The target is a STAS domain-containing protein from Alkalispirochaeta.

Target sequence: MARAEIQDQDGVRTVVVRGGVTLGDADELYSLFGRALEQGAGTTLRVDTREMTFADLSFVQLLLALAREAASRSISLDMVSVAGDVLEEALRELGCTQFFRPSPGGGGGR

Starting minibinder: MSERERLERFMREYRERFGKRFEELAEIEISEEQFRRVAKRRLKRYPGVSDERIDEVVREARESGFGSALDALVVAEFLRQ

Backbone model:
Amino acid sequence: MARAEIQDQDGVRTVVVRGGVTLGDADELYSLFGRALEQGAGTTLRVDTREMTFADLSFVQLLLALAREAASRSISLDMVSVAGDVLEEALRELGCTQFFRPSPGGGGGR
Amino acid sequence: MSERERLERFMREYRERFGKRFEELAEIEISEEQFRRVAKRRLKRYPGVSDERIDEVVREARESGFGSALDALVVAEFLRQ
Repeated sequence: MARAEIQDQDGVRTVVVRGGVTLGDADELYSLFGRALEQGAGTTLRVDTREMTFADLSFVQLLLALAREAASRSISLDMVSVAGDVLEEALRELGCTQFFRPSPGGGGGR
Repeated sequence: MSERERLERFMREYRERFGKRFEELAEIEISEEQFRRVAKRRLKRYPGVSDERIDEVVREARESGFGSALDALVVAEFLRQ
């Protein structure tokens, strides 16, 4: 079961996602992402996926939606992840790494 | 209700719930091989679901017209429960 939260520390807002994110978590996560981009977001939103245990294409799609909305508000996404994590595996599995390459500072989709 | 009918109902309900939020995934048709890969990845931590069972349900869903990337995620949820 996924656990996600917004942390505001030292003037930096971070969305921390923990556990396994599946299709069943999508509504809650989408809503939280929307809230993270409102009031006090600043110019950068950090997304920390280091404690995730599973991700699939639904999470990738949610991140893409977040990236698009952030860009429309002139907010950069800064991904905090580890090489070889579950997000990288999901992106590689279906050839989706290109989804992050056009976004400056987006995940490891180089 | 037969398993085929339960699967089709499950697929339709999830498509109604998630089709708009995941419109891109719902419109991307993927090969049977990719479909199986997506479903098996989700089920990796549920060893009680055999590859043969996954292959059977994948085939049935695709025969019923559910061949998108979103559908592969939904098949995995059907098999997990």

All structures and binding outcomes here are computational predictions, and none has been measured.

## Design 1: position 17

The first substitution is R to A at binder position 17, where the helix 1 arginine forms a salt bridge with target D27. Predicted binding is reduced, and the starting design remains the current lead. The model cannot place the variant reliably, which suggests that this charge pair helps anchor helix 1.

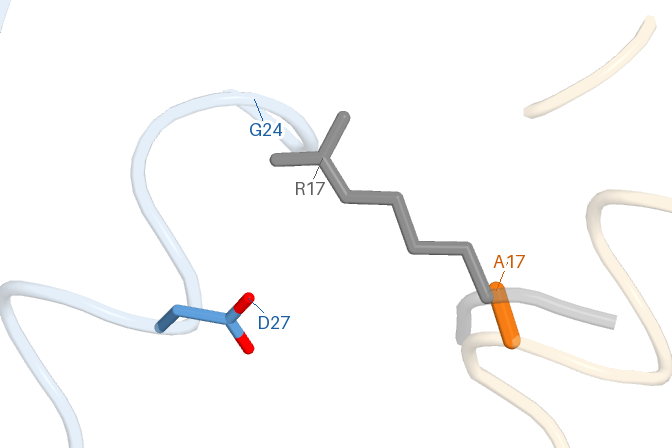
R to A at position 17 near target G24 and D27, with the old side chain gray, the new one orange and target residues blue. Dashes in these pictures mark polar contacts in a single prediction; a bond that most other predictions lack is treated as absent in the text.

## Design 2: positions 21 and 42

R to H at position 21 comes with R to G at position 42. Loop residue R21 lies against target Y30 and pairs with D27, while R42 in helix 3 contacts target T22 and F54. Predicted binding is essentially unchanged, so neither is kept. H21 gives up the salt bridge but hydrogen bonds to Y30, and G42 only grazes F54 and D56. Gains and losses may cancel.

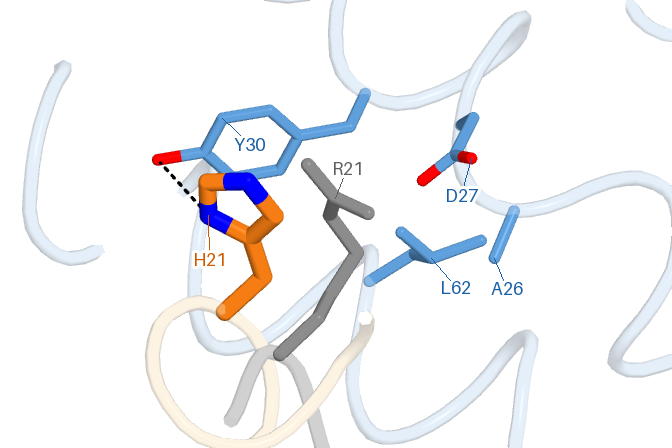
R to H at position 21, beside target D27 and Y30.

## Design 3: position 45

Next is R to E at position 45, a loop residue resting on target F54. This design is more likely to bind, by the model, and becomes the current lead. E45 makes no consistent target contact, so contacts do not explain the gain. Removing positive charge from an arginine-rich stretch of the binder may help.

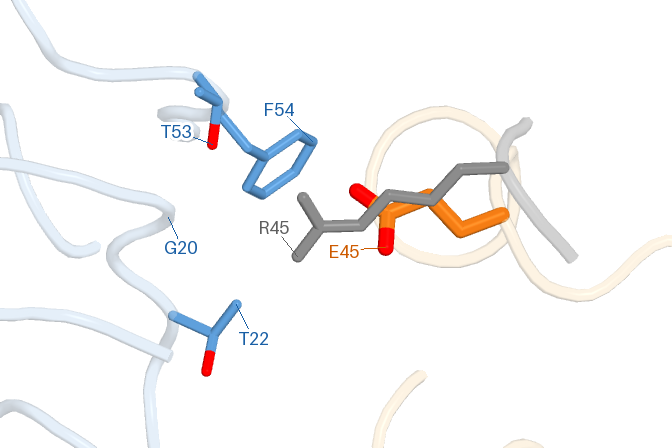
R to E at position 45, near target T53 and F54.

## Design 4: positions 24 and 25

Helix 2 receives E to A at position 24 and L to A at position 25. Both original residues contact and hydrogen bond to target Q61; E24 also pairs with target R68, and L25 touches target L57. Predicted binding is greatly reduced, and the lead stands. No reliable placement emerges. Two alanines probably leave too little to hold Q61, though their effects cannot be separated.

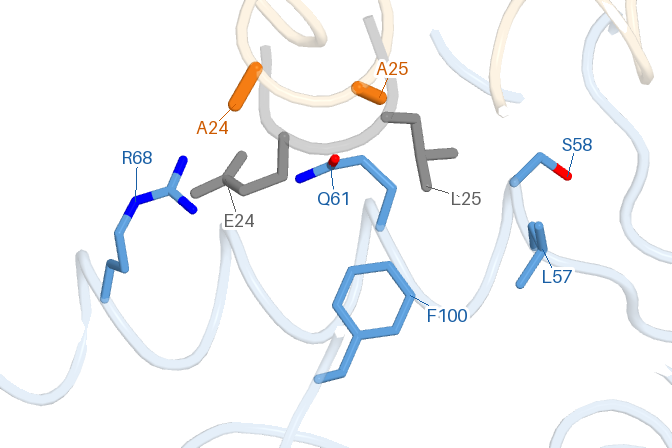
E to A at position 24 and L to A at position 25, overlaid on the earlier pose near target L57, Q61 and R68.

## Design 5: positions 24, 25, 37 and 74

The substitutions are E to T at position 24, L to N at position 25, R to I at position 37 and V to F at position 74. E24 and L25 hold target Q61, R37 brushes target E93 and L94, and V74 grazes target L23. By the model, binding is far less likely, and the set is dropped. The binding geometry is uncertain. Losing the acid opposite target R68 is one possible cause, and crowding by F74 another.

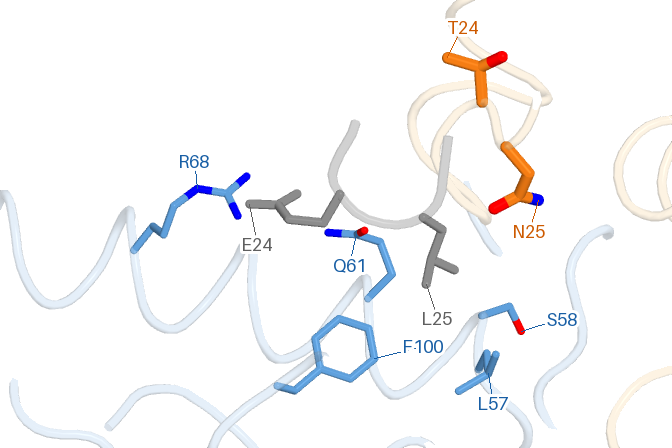
E to T at position 24 and L to N at position 25, overlaid on the earlier pose near target Q61 and R68.

## Design 6: position 42

R to S at position 42 replaces the arginine lying against target T22 and F54. Predicted binding improves, making this the current lead. S42 hydrogen bonds to target D56, and binder K44 and E45 settle against F54. A short hydroxyl side chain seems to suit the aspartate while leaving its neighbors room.

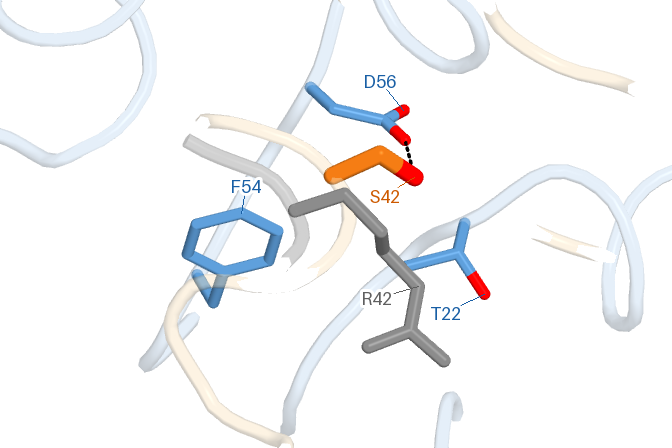
R to S at position 42, with target T22, F54 and D56.

## Design 7: position 45

E to Q at position 45 neutralizes the glutamate now touching target F54. The model finds binding about equally likely, and E45 stays. Q45 makes the same contact, so the earlier gain probably owed more to losing arginine than to adding negative charge.

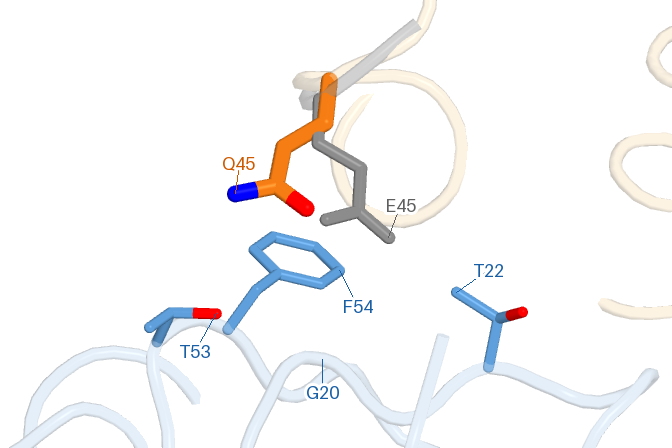
E to Q at position 45, near target F54.

## Design 8: positions 21 and 23

R to K at position 21 is paired with E to R at position 23. R21 engages target D27 and Y30, while E23 in helix 2 only skims target Q61. Predicted binding is improved, and both enter the current lead. K21 preserves the arginine's contacts, whereas R23 sits near the like charge of target R68. Neither observation explains the gain.

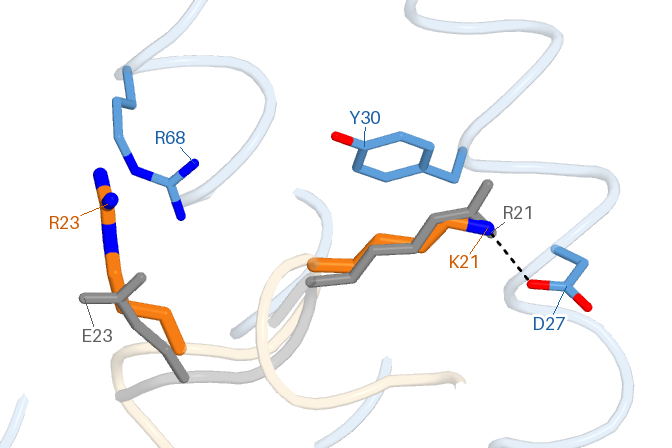
R to K at position 21 and E to R at position 23, with target D27, Y30 and R68.

## Design 9: position 38

V to I at position 38 enlarges a helix 3 side chain nestled against target L57 and L94. There is no clear change in predicted binding, so valine stays. Isoleucine meets the same leucines, and its extra carbon apparently adds little.

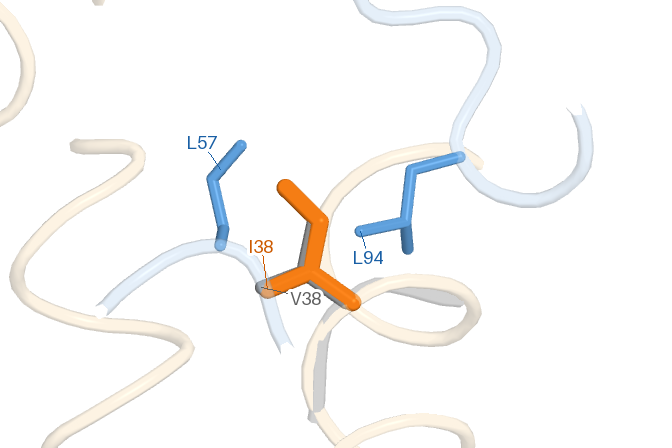
V to I at position 38, against target L57 and L94.

## Design 10: position 74

V to A at position 74 shortens a helix 5 residue that now rests on target L23. Predicted binding falls sharply, and V74 is retained. Alanine no longer holds L23, and binder E77 loses its hydrogen bond to the backbone of target G24. Valine's nonpolar bulk probably helps seat this helix.

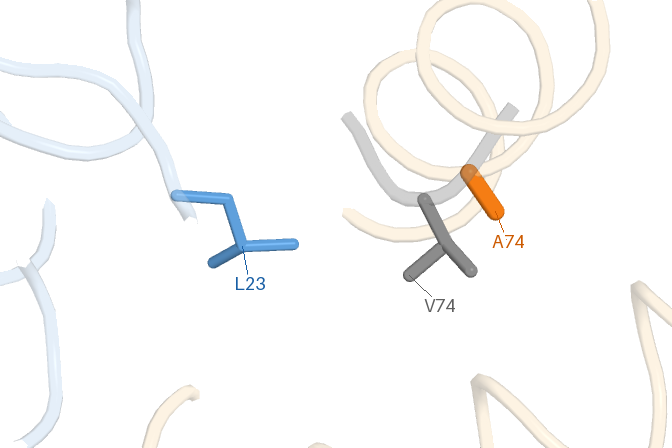
V to A at position 74, opposite target L23.

## Design 11: positions 23, 24, 27 and 41

This design combines R to A at position 23, E to D at position 24, E to R at position 27 and R to Q at position 41. R23 is near target R68, E24 engages Q61 and R68, and binder E27 has no stable partner. R41 spans target F54, E89, A90, E93 and L94, pairing with E93 and hydrogen bonding to the A55 backbone.

Binding is more likely, by the model, and all four pass into the current lead. D24 keeps the glutamate's polar contacts and also touches target L64. Q41 loses the salt bridge but keeps the A55 bond and reaches D56. A23 removes a like charge near R68, yet R27 introduces another. A closer fit at 24 or 41 is plausible, but no substitution can be credited individually.

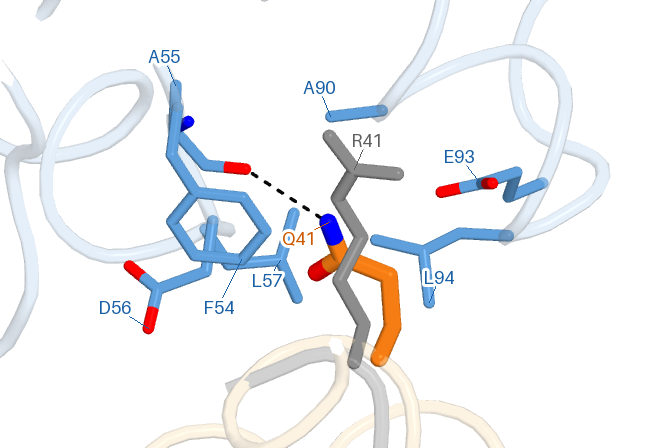
R to Q at position 41, among target F54, A55, D56, E93 and L94.

## Design 12: position 25

L to D at position 25 puts an acid in place of the leucine contacting target L57 and Q61. Predicted binding holds level, and the lead keeps L25. D25 hydrogen bonds to Q61, as does binder A23 through a backbone bond, while D24 lets go of it. Helix 2 seems able to hold Q61 in more than one way.

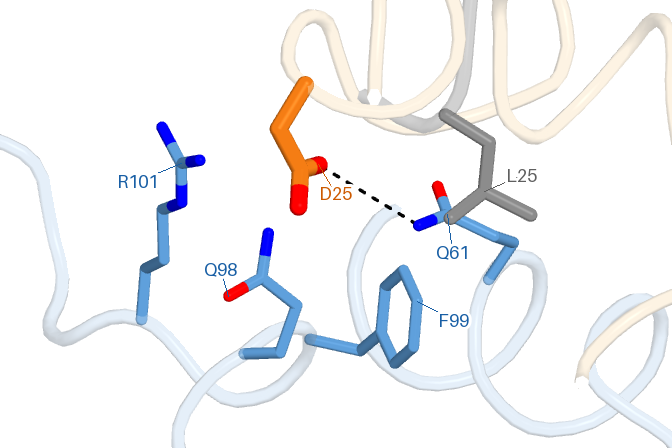
L to D at position 25 near target Q61, with the old binder overlaid on the new pose.

## Design 13: position 18

F to L at position 18 replaces a helix 1 ring lying across target L23, A26 and D27. The design is about as likely to bind, by the model, and is not adopted. Leucine still covers L23 and A26, suggesting that nonpolar coverage matters more than aromaticity here.

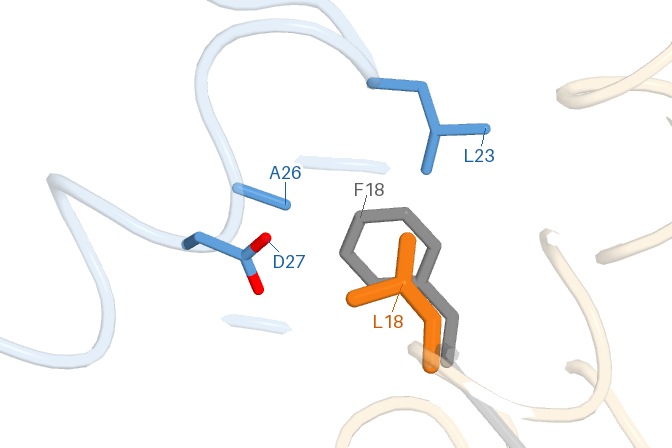
F to L at position 18, with target L23, A26 and D27.

## Design 14: positions 25 and 69

L to D at position 25 returns alongside A to K at position 69. L25 contacts target L57 and Q61, while A69 in helix 5 has no regular target contact. Predicted binding is little changed, as is the choice of lead. D25 again takes over hydrogen bonding to Q61 from D24, and K69 reaches L57. The contacts appear to be redistributed without net benefit.

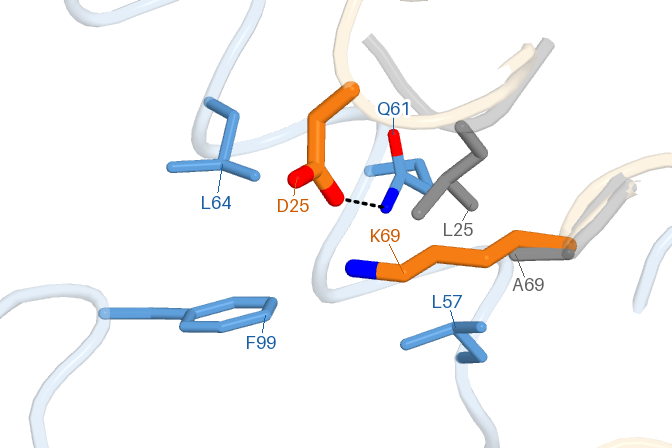
L to D at position 25 and A to K at position 69 near target L57, Q61 and L64, with the old binder overlaid on the new pose.

## Design 15: positions 17, 37, 41 and 80

Here R to F at position 17 joins R to Q at position 37, Q to E at position 41 and R to I at position 80. On the target, R17 pairs with D27, R37 hydrogen bonds to the L94 backbone, Q41 bonds to the A55 backbone, and R80 touches T22. Predicted binding is much reduced, and the lead is kept. The model finds no dependable arrangement. Losing R17 may contribute, as in design 1, and E41 would put an acid near target D56 and E93.

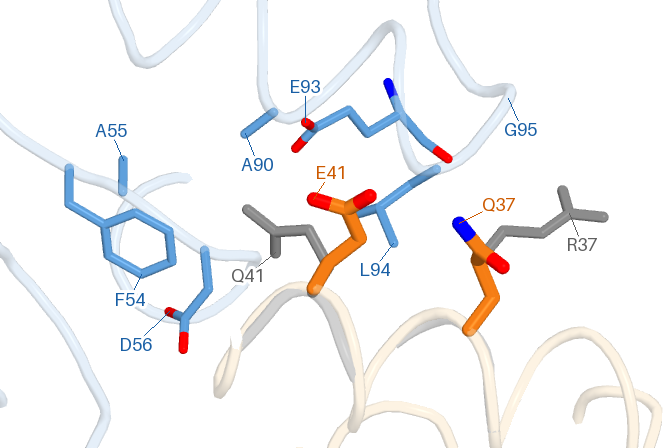
Q to E at position 41 and R to Q at position 37, overlaid on the earlier pose near target D56, E93 and L94.

## Design 16: position 69

A to K at position 69 now comes alone, replacing an alanine with no steady partner on the target. It leaves predicted binding about the same and is not carried forward. K69 merely brushes target L57 and C96, so the position looks peripheral.

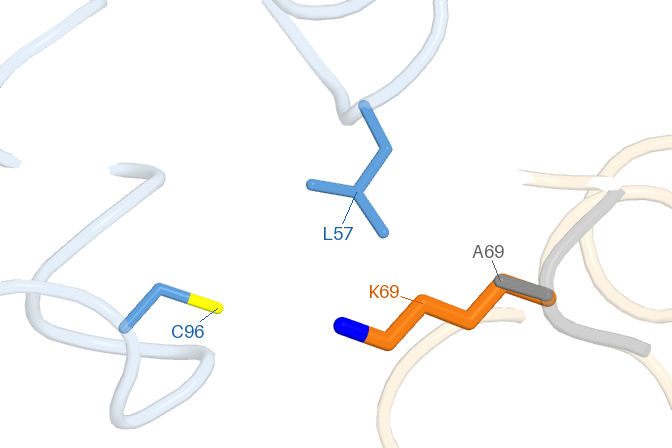
A to K at position 69, near target L57 and C96.

## Design 17: positions 41 and 77

Q to W at position 41 accompanies E to P at position 77. Q41 sits among target F54, A55, D56, E93 and L94, and E77 hydrogen bonds to the target G24 backbone. This design is less likely to bind, by the model, and is set aside. W41 reaches more of the target, but binder V38, S42 and K44 lose contacts, and P77 gives up the G24 bond. The large ring may displace its neighbors, or proline may distort helix 5.

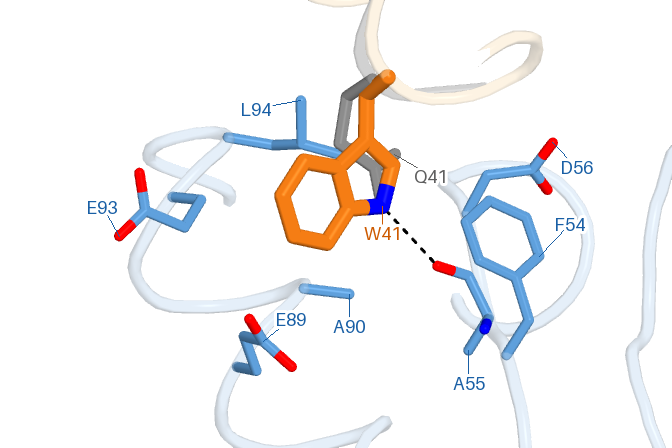
Q to W at position 41, with target F54, D56, E93 and L94.

## Design 18: position 68

S to T at position 68 alters a binder loop residue with no lasting target contact. Predicted binding is effectively unchanged, and serine stays. Threonine finds no partner either, and although binder E77 loses its bond to target G24, that seems to cost little.

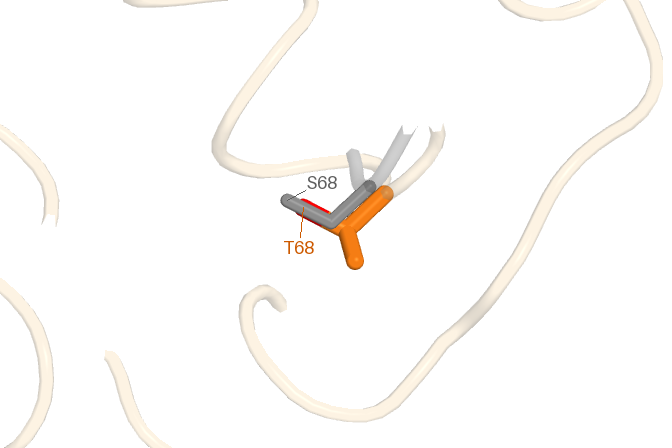
S to T at position 68, with no target residue close enough to draw.

## Design 19: positions 21, 24, 45 and 80

The substitutions are K to Y at position 21, D to H at position 24, E to K at position 45 and R to N at position 80. On the target, K21 engages D27 and Y30, D24 holds Q61, L64 and R68, E45 touches F54, and R80 touches T22.

Predicted binding drops steeply, and none is kept. Y21 trades its salt bridge for a hydrogen bond to D27, while H24 leaves Q61 and R68 for the backbone of target Q98 and R101. K45 still touches F54, but N80 loses T22. The lost charge pairs and shifted helix 2 are plausible causes, though not separable.

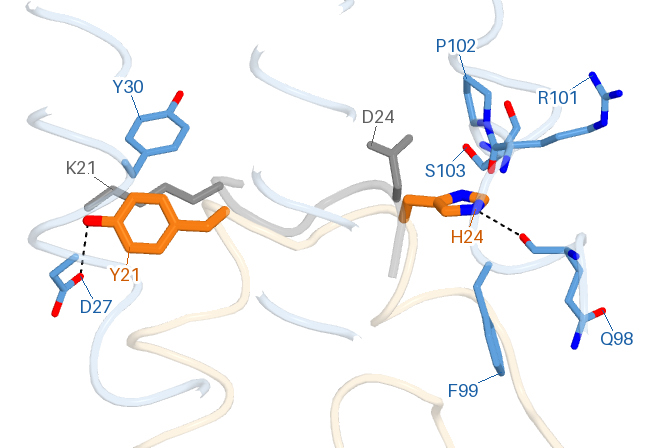
D to H at position 24 and K to Y at position 21, with target D27, Y30, Q98 and R101.

## What the predictions favor

Design 11 is the best overall, with a confidently modelled interface and far better predicted binding than the start. It carries K21, A23, D24, R27, Q41, S42 and E45.

Final sequence: MSERERLERFMREYRERFGKKFADLARIEISEEQFRRVAKQSLKEYPGVSDERIDEVVREARESGFGSALDALVVAEFLRQ

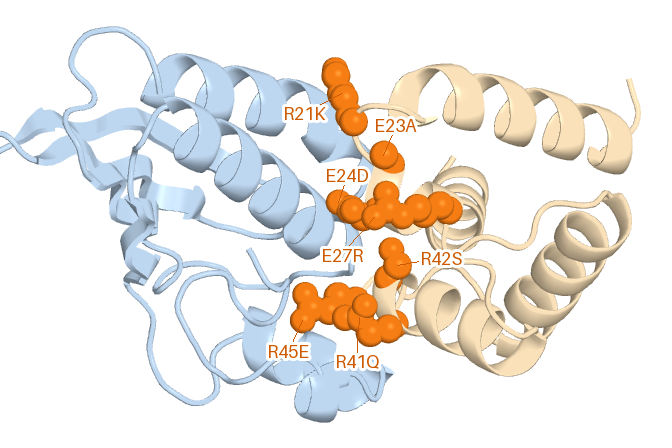
The final complex, with the target pale blue, the binder pale orange and side chains that differ from the start as orange spheres.

The predictions favor nonpolar cover for target L23, supplied by binder Y14, F18, F22 and V74. Leucine serves at 18, but alanine is too small at 74. Target L57 and L94 accept valine or isoleucine at binder position 38.

Around these patches, the model favors positive side chains at binder positions 17 and 21 facing target D27, with the clearest evidence for R17. It also favors helix 2 hydrogen bonding to target Q61, with an acid at 24 near target R68. Every design lacking that acid fares much worse, though always with other substitutions present. Near target F54 to D56, the preferred binder residues are serine at 42, glutamate or glutamine at 45 and, less certainly, glutamine at 41.

The changes to avoid are removing R17, shrinking V74 and stripping positions 24 and 25 together. Tryptophan or glutamate at 41 and proline at 77 are suspect, but appear only in combinations.